# Mutating a minibinder against a Stappiaceae methyltransferase

Our target was a methyltransferase family protein from Stappiaceae.

Target sequence: MNSFPEQNRAGYAVYSEKSLRVYDALVLGFSNRFLWRCPSRNLVEHYQENVSEQHLDIGVGTGYFLDTADFASVRPDITLFDPNRSCLDVADKRLARFDPKLVQADALTPWPAELGTFKSIGLNYLLHCLPGTMADKSRIFDFMRPHLKPETIVFGSTIVRGDAPRGFLAEKLMRIYNKKGIFGNMSDTREGLETELLSRFKNVDIRLIGCVALFKAYRPV

Starting binder: SDEDEFSDAIVRLLRAAFGFSDDPEEFRDLDDHVRNSVRRARSEGVSNEEVLRILLEGLFGLA

Predicted starting complex, target first:
């Protein structure tokens, strides 16, 4: 099954910590604010509201969002999950104070049984990079199910198509990213995401900010 | 200043690439974002050359 797009992650894998911070501010911050119309602070706040002391982060990217989180304990139990070892290594260095566990795996294949269970599972800026329809991508929630507790919060964000295009050039860029395989979200909608989550969880909250769906799902059915 | 001139160049690049409008609020938002990012990069010792490389690589896939 398909892995995360390599291009976006491979580029920053050799960056210094200082250059990675520039990437987060200038590249990530610019695209979020001006292309997707969801300033990064919304994603940071979404993380802070939902992350727990026993957390699995899927598709951790640069580790930026998790790095901004404040935890009550000195040593939260953090697990990073990504198919790309170089991306895991970058995030491990950034998040070294948490001494995270690293799991190299593909979210769209069966998950390692020894992974255990979590109080929170984050999928920030992941689903739009996965291939297939929203139904195809939602197999990630099926593989996730043995790793949920009754109290587990599953939360994330994804760039969707729908009733809020940003403008001609942002829409054109999104099409180019899909053509290049950087995105796989030409058929992703808020409604499609909601349908798939409601079949698996009793409670689903989704809000749109610009082109970004911020979601929270809990109480597995 | 040299920092201001670099920031102006980045703003012009982004406006040309993405077609931002002449709306004064949109321009100011973009201008503020770029200046703050460049100022932060400078304070951390990241050169203008490296800032430009990160921008081109991250947004346009140029390396």
């Amino acid at each position: 099954m398909n892995s995360f797009p390599e291009q976006n992650r491979a580029g920053y894998a050799v960056y210094s910590e200082k250059s990675l911070r520039v990437y987060d501010a200038l590249v990530l911050g610019f695209s979020n604010r001006f292309l997707w119309r969801c300033p990064s602070r919304n994603l940071v706040e979404h993380y802070q509201e939902n992350v727990s002391e026993q957390h699995l982060d899927i598709g951790v990217g640069t580790g930026y969002f998790l790095d901004t989180a404040d935890f009550a304990s000195v040593r939260p139990d953090i697990t990073l999950f990504d198919p790309n070892r170089s991306c895991l290594d970058v995030a491990d260095k950034r998040l070294a104070r948490f001494d995270p566990k690293l799991v190299q795996a593909d979210a769209l294949t069966p998950w390692p049984a020894e992974l255990g269970t979590f109080k929170s599972i984050g999928l920030n800026y992941l689903l739009h990079c996965l291939p297939g329809t929203m139904a195809d991508k939602s197999r990630i929630f099926d593989f996730m199910r043995p790793h949920l507790k009754p109290e587990t919060i599953v939360f994330g964000s994804t760039i969707v198509r729908g009733d809020a295009p940003r403008g001609f050039l942002a829409e054109k860029l999104m099409r180019i990213y899909n053509k290049k395989g950087i995105f796989g979200n030409m058929s992703d909608t808020r409604e499609g995401l909601e349908t798939e989550l409601l079949s698996r969880f009793k409670n689903v909250d989704i809000r749109l900010i610009g082109c970004v769906a911020l979601f929270k799902a809990y109480r597995p059915v | 200043s040299d920092e201001d001139e670099f920031s102006d160049a980045i703003v012009r690049l982004l406006r040309a690439a993405f077609g931002f409008s002449d709306d004064p609020e949109e321009f100011r938002d973009l201008d503020d974002h770029v200046r703050n990012s460049v100022r932060r990069a400078r304070s951390e010792g990241v050169s203008n050359e490296e800032v430009l490389r990160i921008l081109l690589e991250g947004l346009f896939g140029l390396a």

Every structure and every effect you will meet here came from computation, not from experiment.

## 1. E26M

As far as predicted binding went, E26M was neutral. In the binder's second helix, E26 had formed a salt bridge with target R37, whereas methionine lay against target F34. A charge pair was apparently traded for a hydrophobic contact of similar value, and the starting design remained the parent.

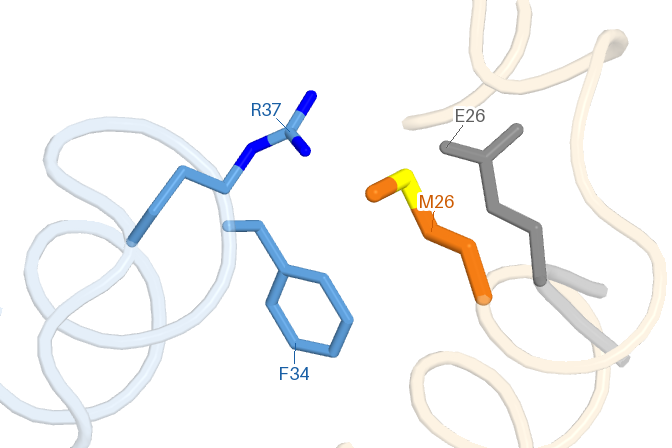
E26M beside target F34 and R37, with the old side chain in gray, the new one in orange and target residues in blue. Each close-up shows one of several predicted models, with close polar atoms joined by dashes; the text follows the consensus of the predictions, so the two can differ.

## 2. V46W

V46W was worth a look, because it impaired modelled binding. From the loop after helix 2, the binder's valine had rested against target K18 and V22. The mutant could not be placed reliably on the target, so we can only suspect that tryptophan was too bulky.

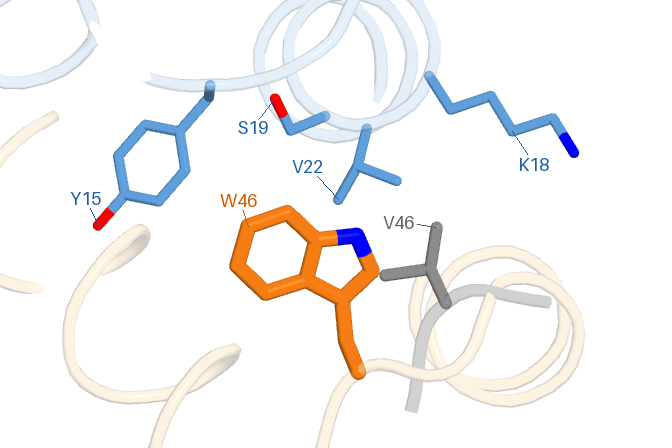
V46W with target Y15, K18, S19 and V22.

## 3. F18Y

The flag on F18Y was a possible lack of effect on predicted affinity. F18, in binder helix 1, had touched target F30, L35 and L173. Tyrosine kept those partners and added target L169, so this hydrophobic patch seemed to accept the hydroxyl without rewarding it.

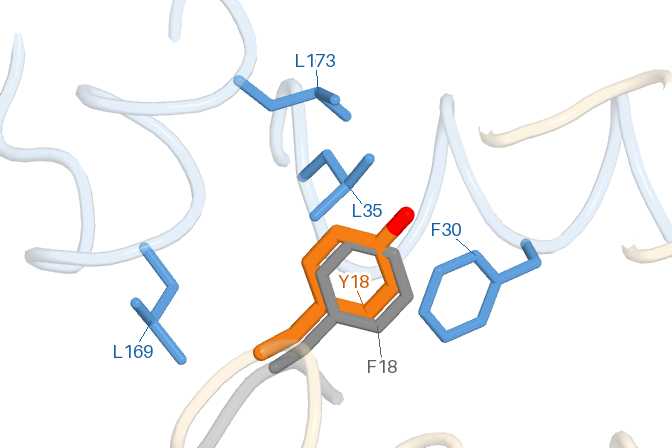
F18Y among target F30, L35, L169 and L173.

## 4. G61N

For computed binding, G61N made little difference. This loop glycine near the binder's C terminus had no consistent partner, and asparagine only grazed target K180 and I182, probably too lightly to matter.

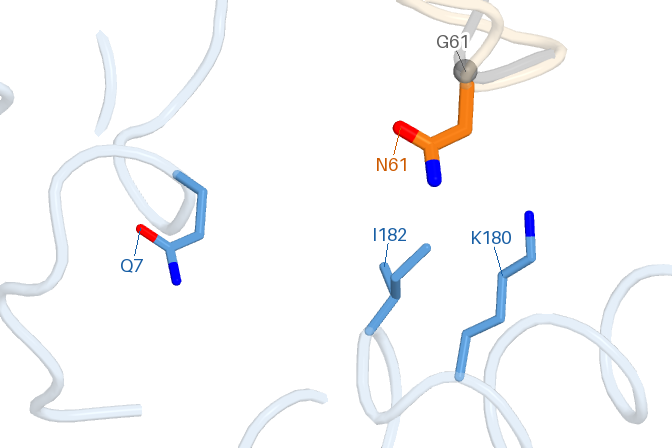
G61N with target Q7, K180 and I182.

## 5. I54T

I54T deserved a look, because it weakened predicted binding. In binder helix 3, isoleucine had nestled among target Y15, S19, V22 and Y23. With threonine, no dependable bound arrangement emerged. A smaller, more polar side chain presumably filled that largely hydrophobic site poorly.

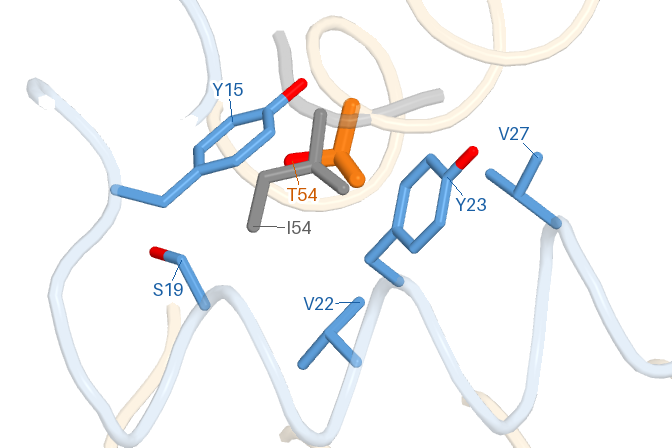
I54T among target Y15, S19, V22, Y23 and V27.

## 6. S37Y

S37Y was flagged for a possible loss of predicted affinity. The small serine in binder helix 2 had sat against target L26. The mutant's position on the target was uncertain, perhaps because the two helices ran too close to admit an aromatic ring.

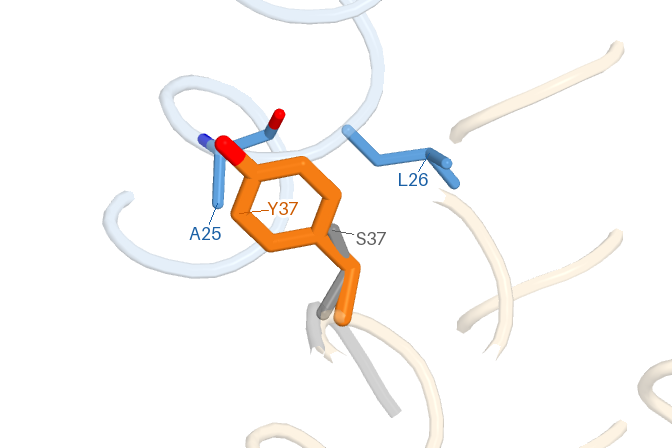
S37Y beside target A25 and L26.

## 7. A41T

As far as modelled binding was concerned, A41T was neutral. Alanine in binder helix 2 had just brushed target V22, and threonine made fuller contact. Meanwhile, binder H33 lost its hydrogen bond to the backbone of target F30, so the two changes may have cancelled.

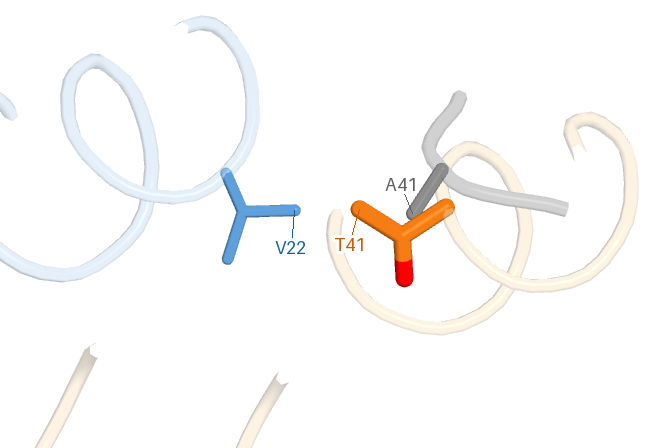
A41T next to target V22.

## 8. F18Q

F18Q merited a look, because it hardly moved predicted binding. The ring's packing against target F30, L35 and L173 gave way to glancing contacts with target F30, F34, F168 and L169. Binder F20 also let go of target F30 and F34, and binder L59 left target V27.

How could all that cost so little? Binder A17 now met target L169, and binder L59 reached target L173, which suggested that the interface had shifted to compensate.

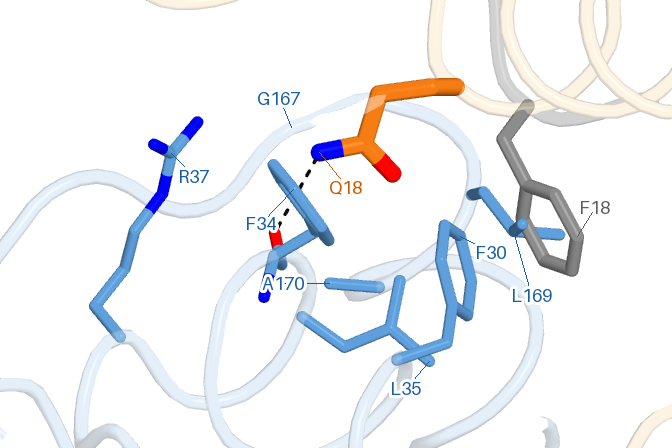
F18Q with target residues including F30, F34, L35 and L169.

## 9. E50K

The flag on E50K read: possibly no change in computed affinity. In binder helix 3, glutamate had hydrogen-bonded to target S19, while lysine merely skimmed target Y15 and S19. A new contact between binder R40 and target A25 may have made up the difference. Our parent was still the starting design.

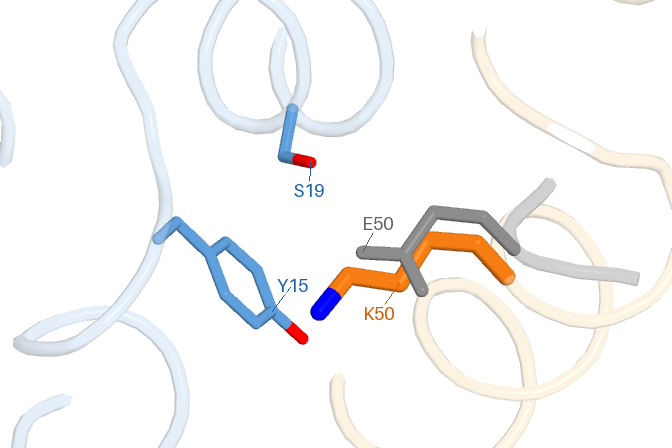
E50K beside target Y15 and S19.

## 10. E44L

In terms of predicted binding, E44L was beneficial, and this mutant became the parent. At the end of binder helix 2, glutamate had leaned on target K18 and R21, with a backbone hydrogen bond to the first and a salt bridge to the second. Leucine kept only the packing.

Why might that help? Remember that lysine and arginine have long hydrocarbon stems. Leucine may have covered them without the cost of stripping water from a carboxylate, a cost that exposed salt bridges often barely repay.

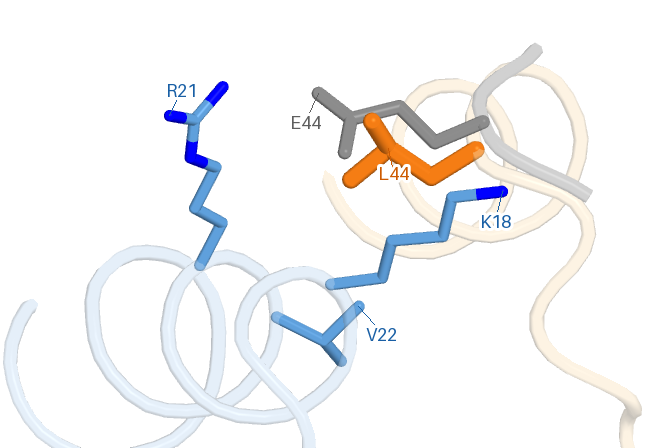
E44L with target K18, R21 and V22.

## 11. V46M

V46M was worth examining, because it impaired predicted binding relative to the new parent. Like valine, methionine in this binder loop touched target V22, but it exchanged target K18 for S19, and binder E50 lost its hydrogen bond to that serine. Taken with V46W, this suggested that the site suited a compact side chain.

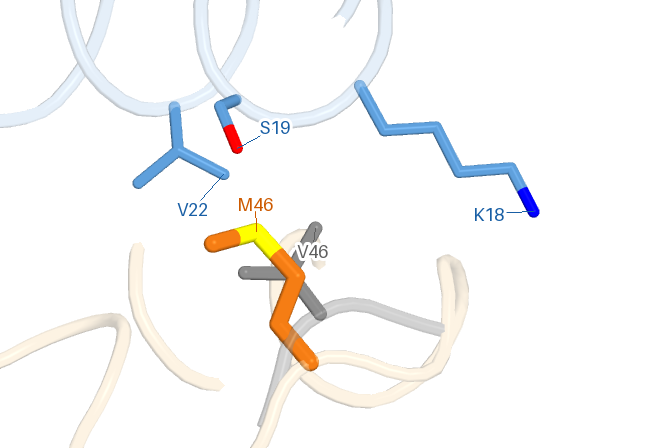
V46M beside target K18, S19 and V22.

## 12. A41F

A41F drew a flag for a possible drop in modelled affinity. In this parent, the helix 2 alanine rested on target V22, and phenylalanine extended that contact to target A25 and L26. The added contacts did not explain the loss. Since threonine had been tolerated earlier, the ring may simply have been too large for the gap.

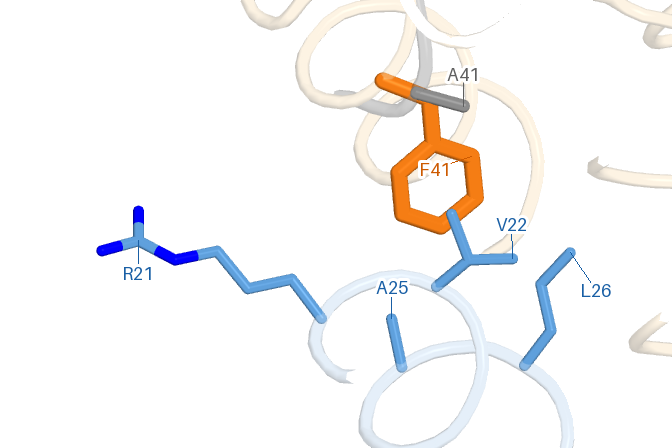
A41F with target R21, V22, A25 and L26.

## 13. H33I

As far as predicted binding went, H33I was strongly beneficial, and it joined E44L in the parent. Histidine in binder helix 2 had hydrogen-bonded to the backbone of target A25 and F30 while touching target G29, F30 and F34. Isoleucine gave up those bonds and settled against target G29, F30 and R33.

Now follow the neighbors. Binder S37 gained a hydrogen bond to the backbone of target A25, binder D29 moved its packing from target F34 to R33, and binder E26 picked up target F34. A branched hydrophobic residue plausibly let the whole helix seat better, with serine taking over some of the polar work.

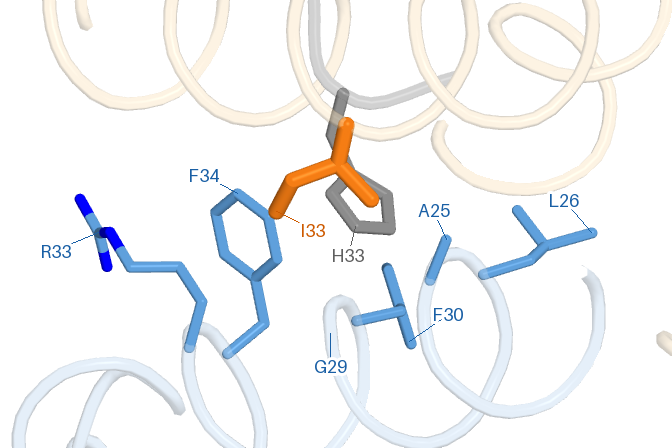
H33I among target A25, L26, G29, F30, R33 and F34.

## 14. L59F

L59F warranted a look, because it reduced computed binding. At this position in binder helix 3, both residues touched target V27 and F30, and both made a backbone hydrogen bond to target Y177. The contacts therefore offered no explanation, though a rigid ring may have fitted less comfortably than leucine.

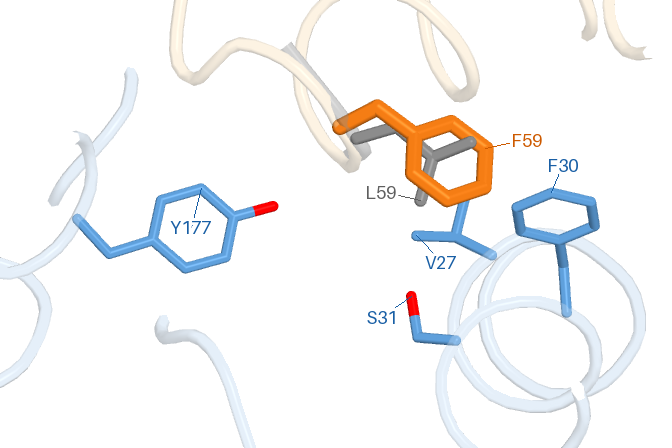
L59F with target V27, F30, S31 and Y177.

## 15. L14Q

The flag on L14Q was a possible large loss of predicted affinity. Leucine in binder helix 1 had pressed against target F30, and the mutant yielded no trustworthy model of the complex. A polar amide probably disturbed the hydrophobic cluster around that ring, and perhaps the binder's own core too.

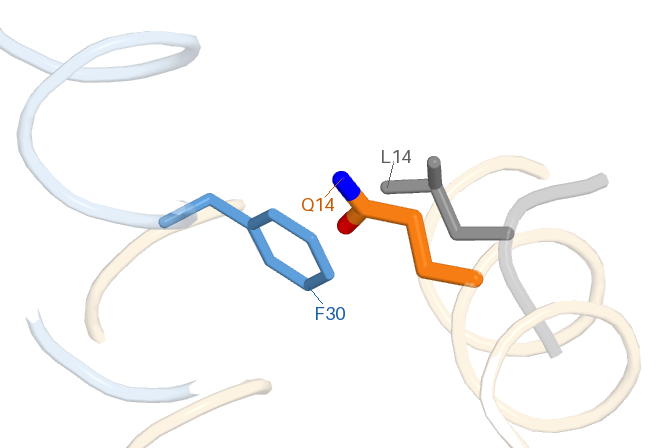
L14Q next to target F30.

## The resulting design and its lessons

The best design carried E44L and H33I, and its predicted binding was far better than that of the starting design, with a confidently modelled interface.

Final binder: SDEDEFSDAIVRLLRAAFGFSDDPEEFRDLDDIVRNSVRRARSLGVSNEEVLRILLEGLFGLA

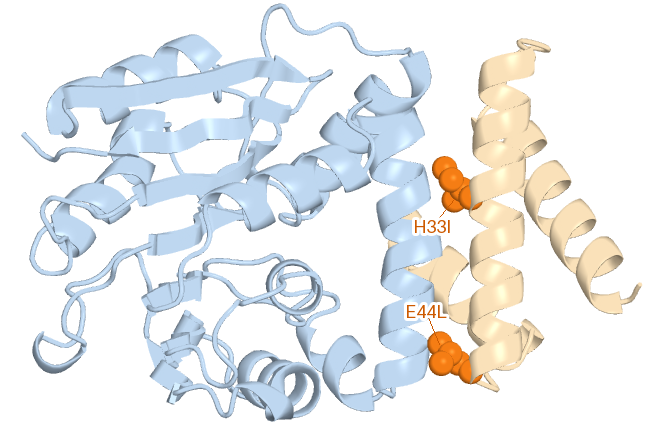
The whole final complex, with the target in pale blue, the binder in pale orange and the mutated side chains I33 and L44 as orange spheres.

So what did this target want? Above all, the predictions favored hydrophobic cover for target F30 and F34. Binder L14, F18, F20, L30, I33 and L59 surrounded the first ring, and binder F20 and L30 also met the second. Within that cluster, leucine was preferred to glutamine at binder position 14, isoleucine to histidine at 33, and leucine to phenylalanine at 59. Position 18 was more forgiving.

Along the target stretch from Y15 to L26, the predictions favored aliphatic residues on the binder, namely leucine at 44, valine at 46 and isoleucine at 54, with small side chains at 37 and 41. Individual polar contacts looked more negotiable, since those of binder E26 and E50 could be traded away, and both gains came from replacing a polar residue with a medium-sized hydrophobic one.

The things to avoid, by these predictions, were polar side chains at binder positions 14 and 54, and substantially more bulk at 37, 41, 46 and 59.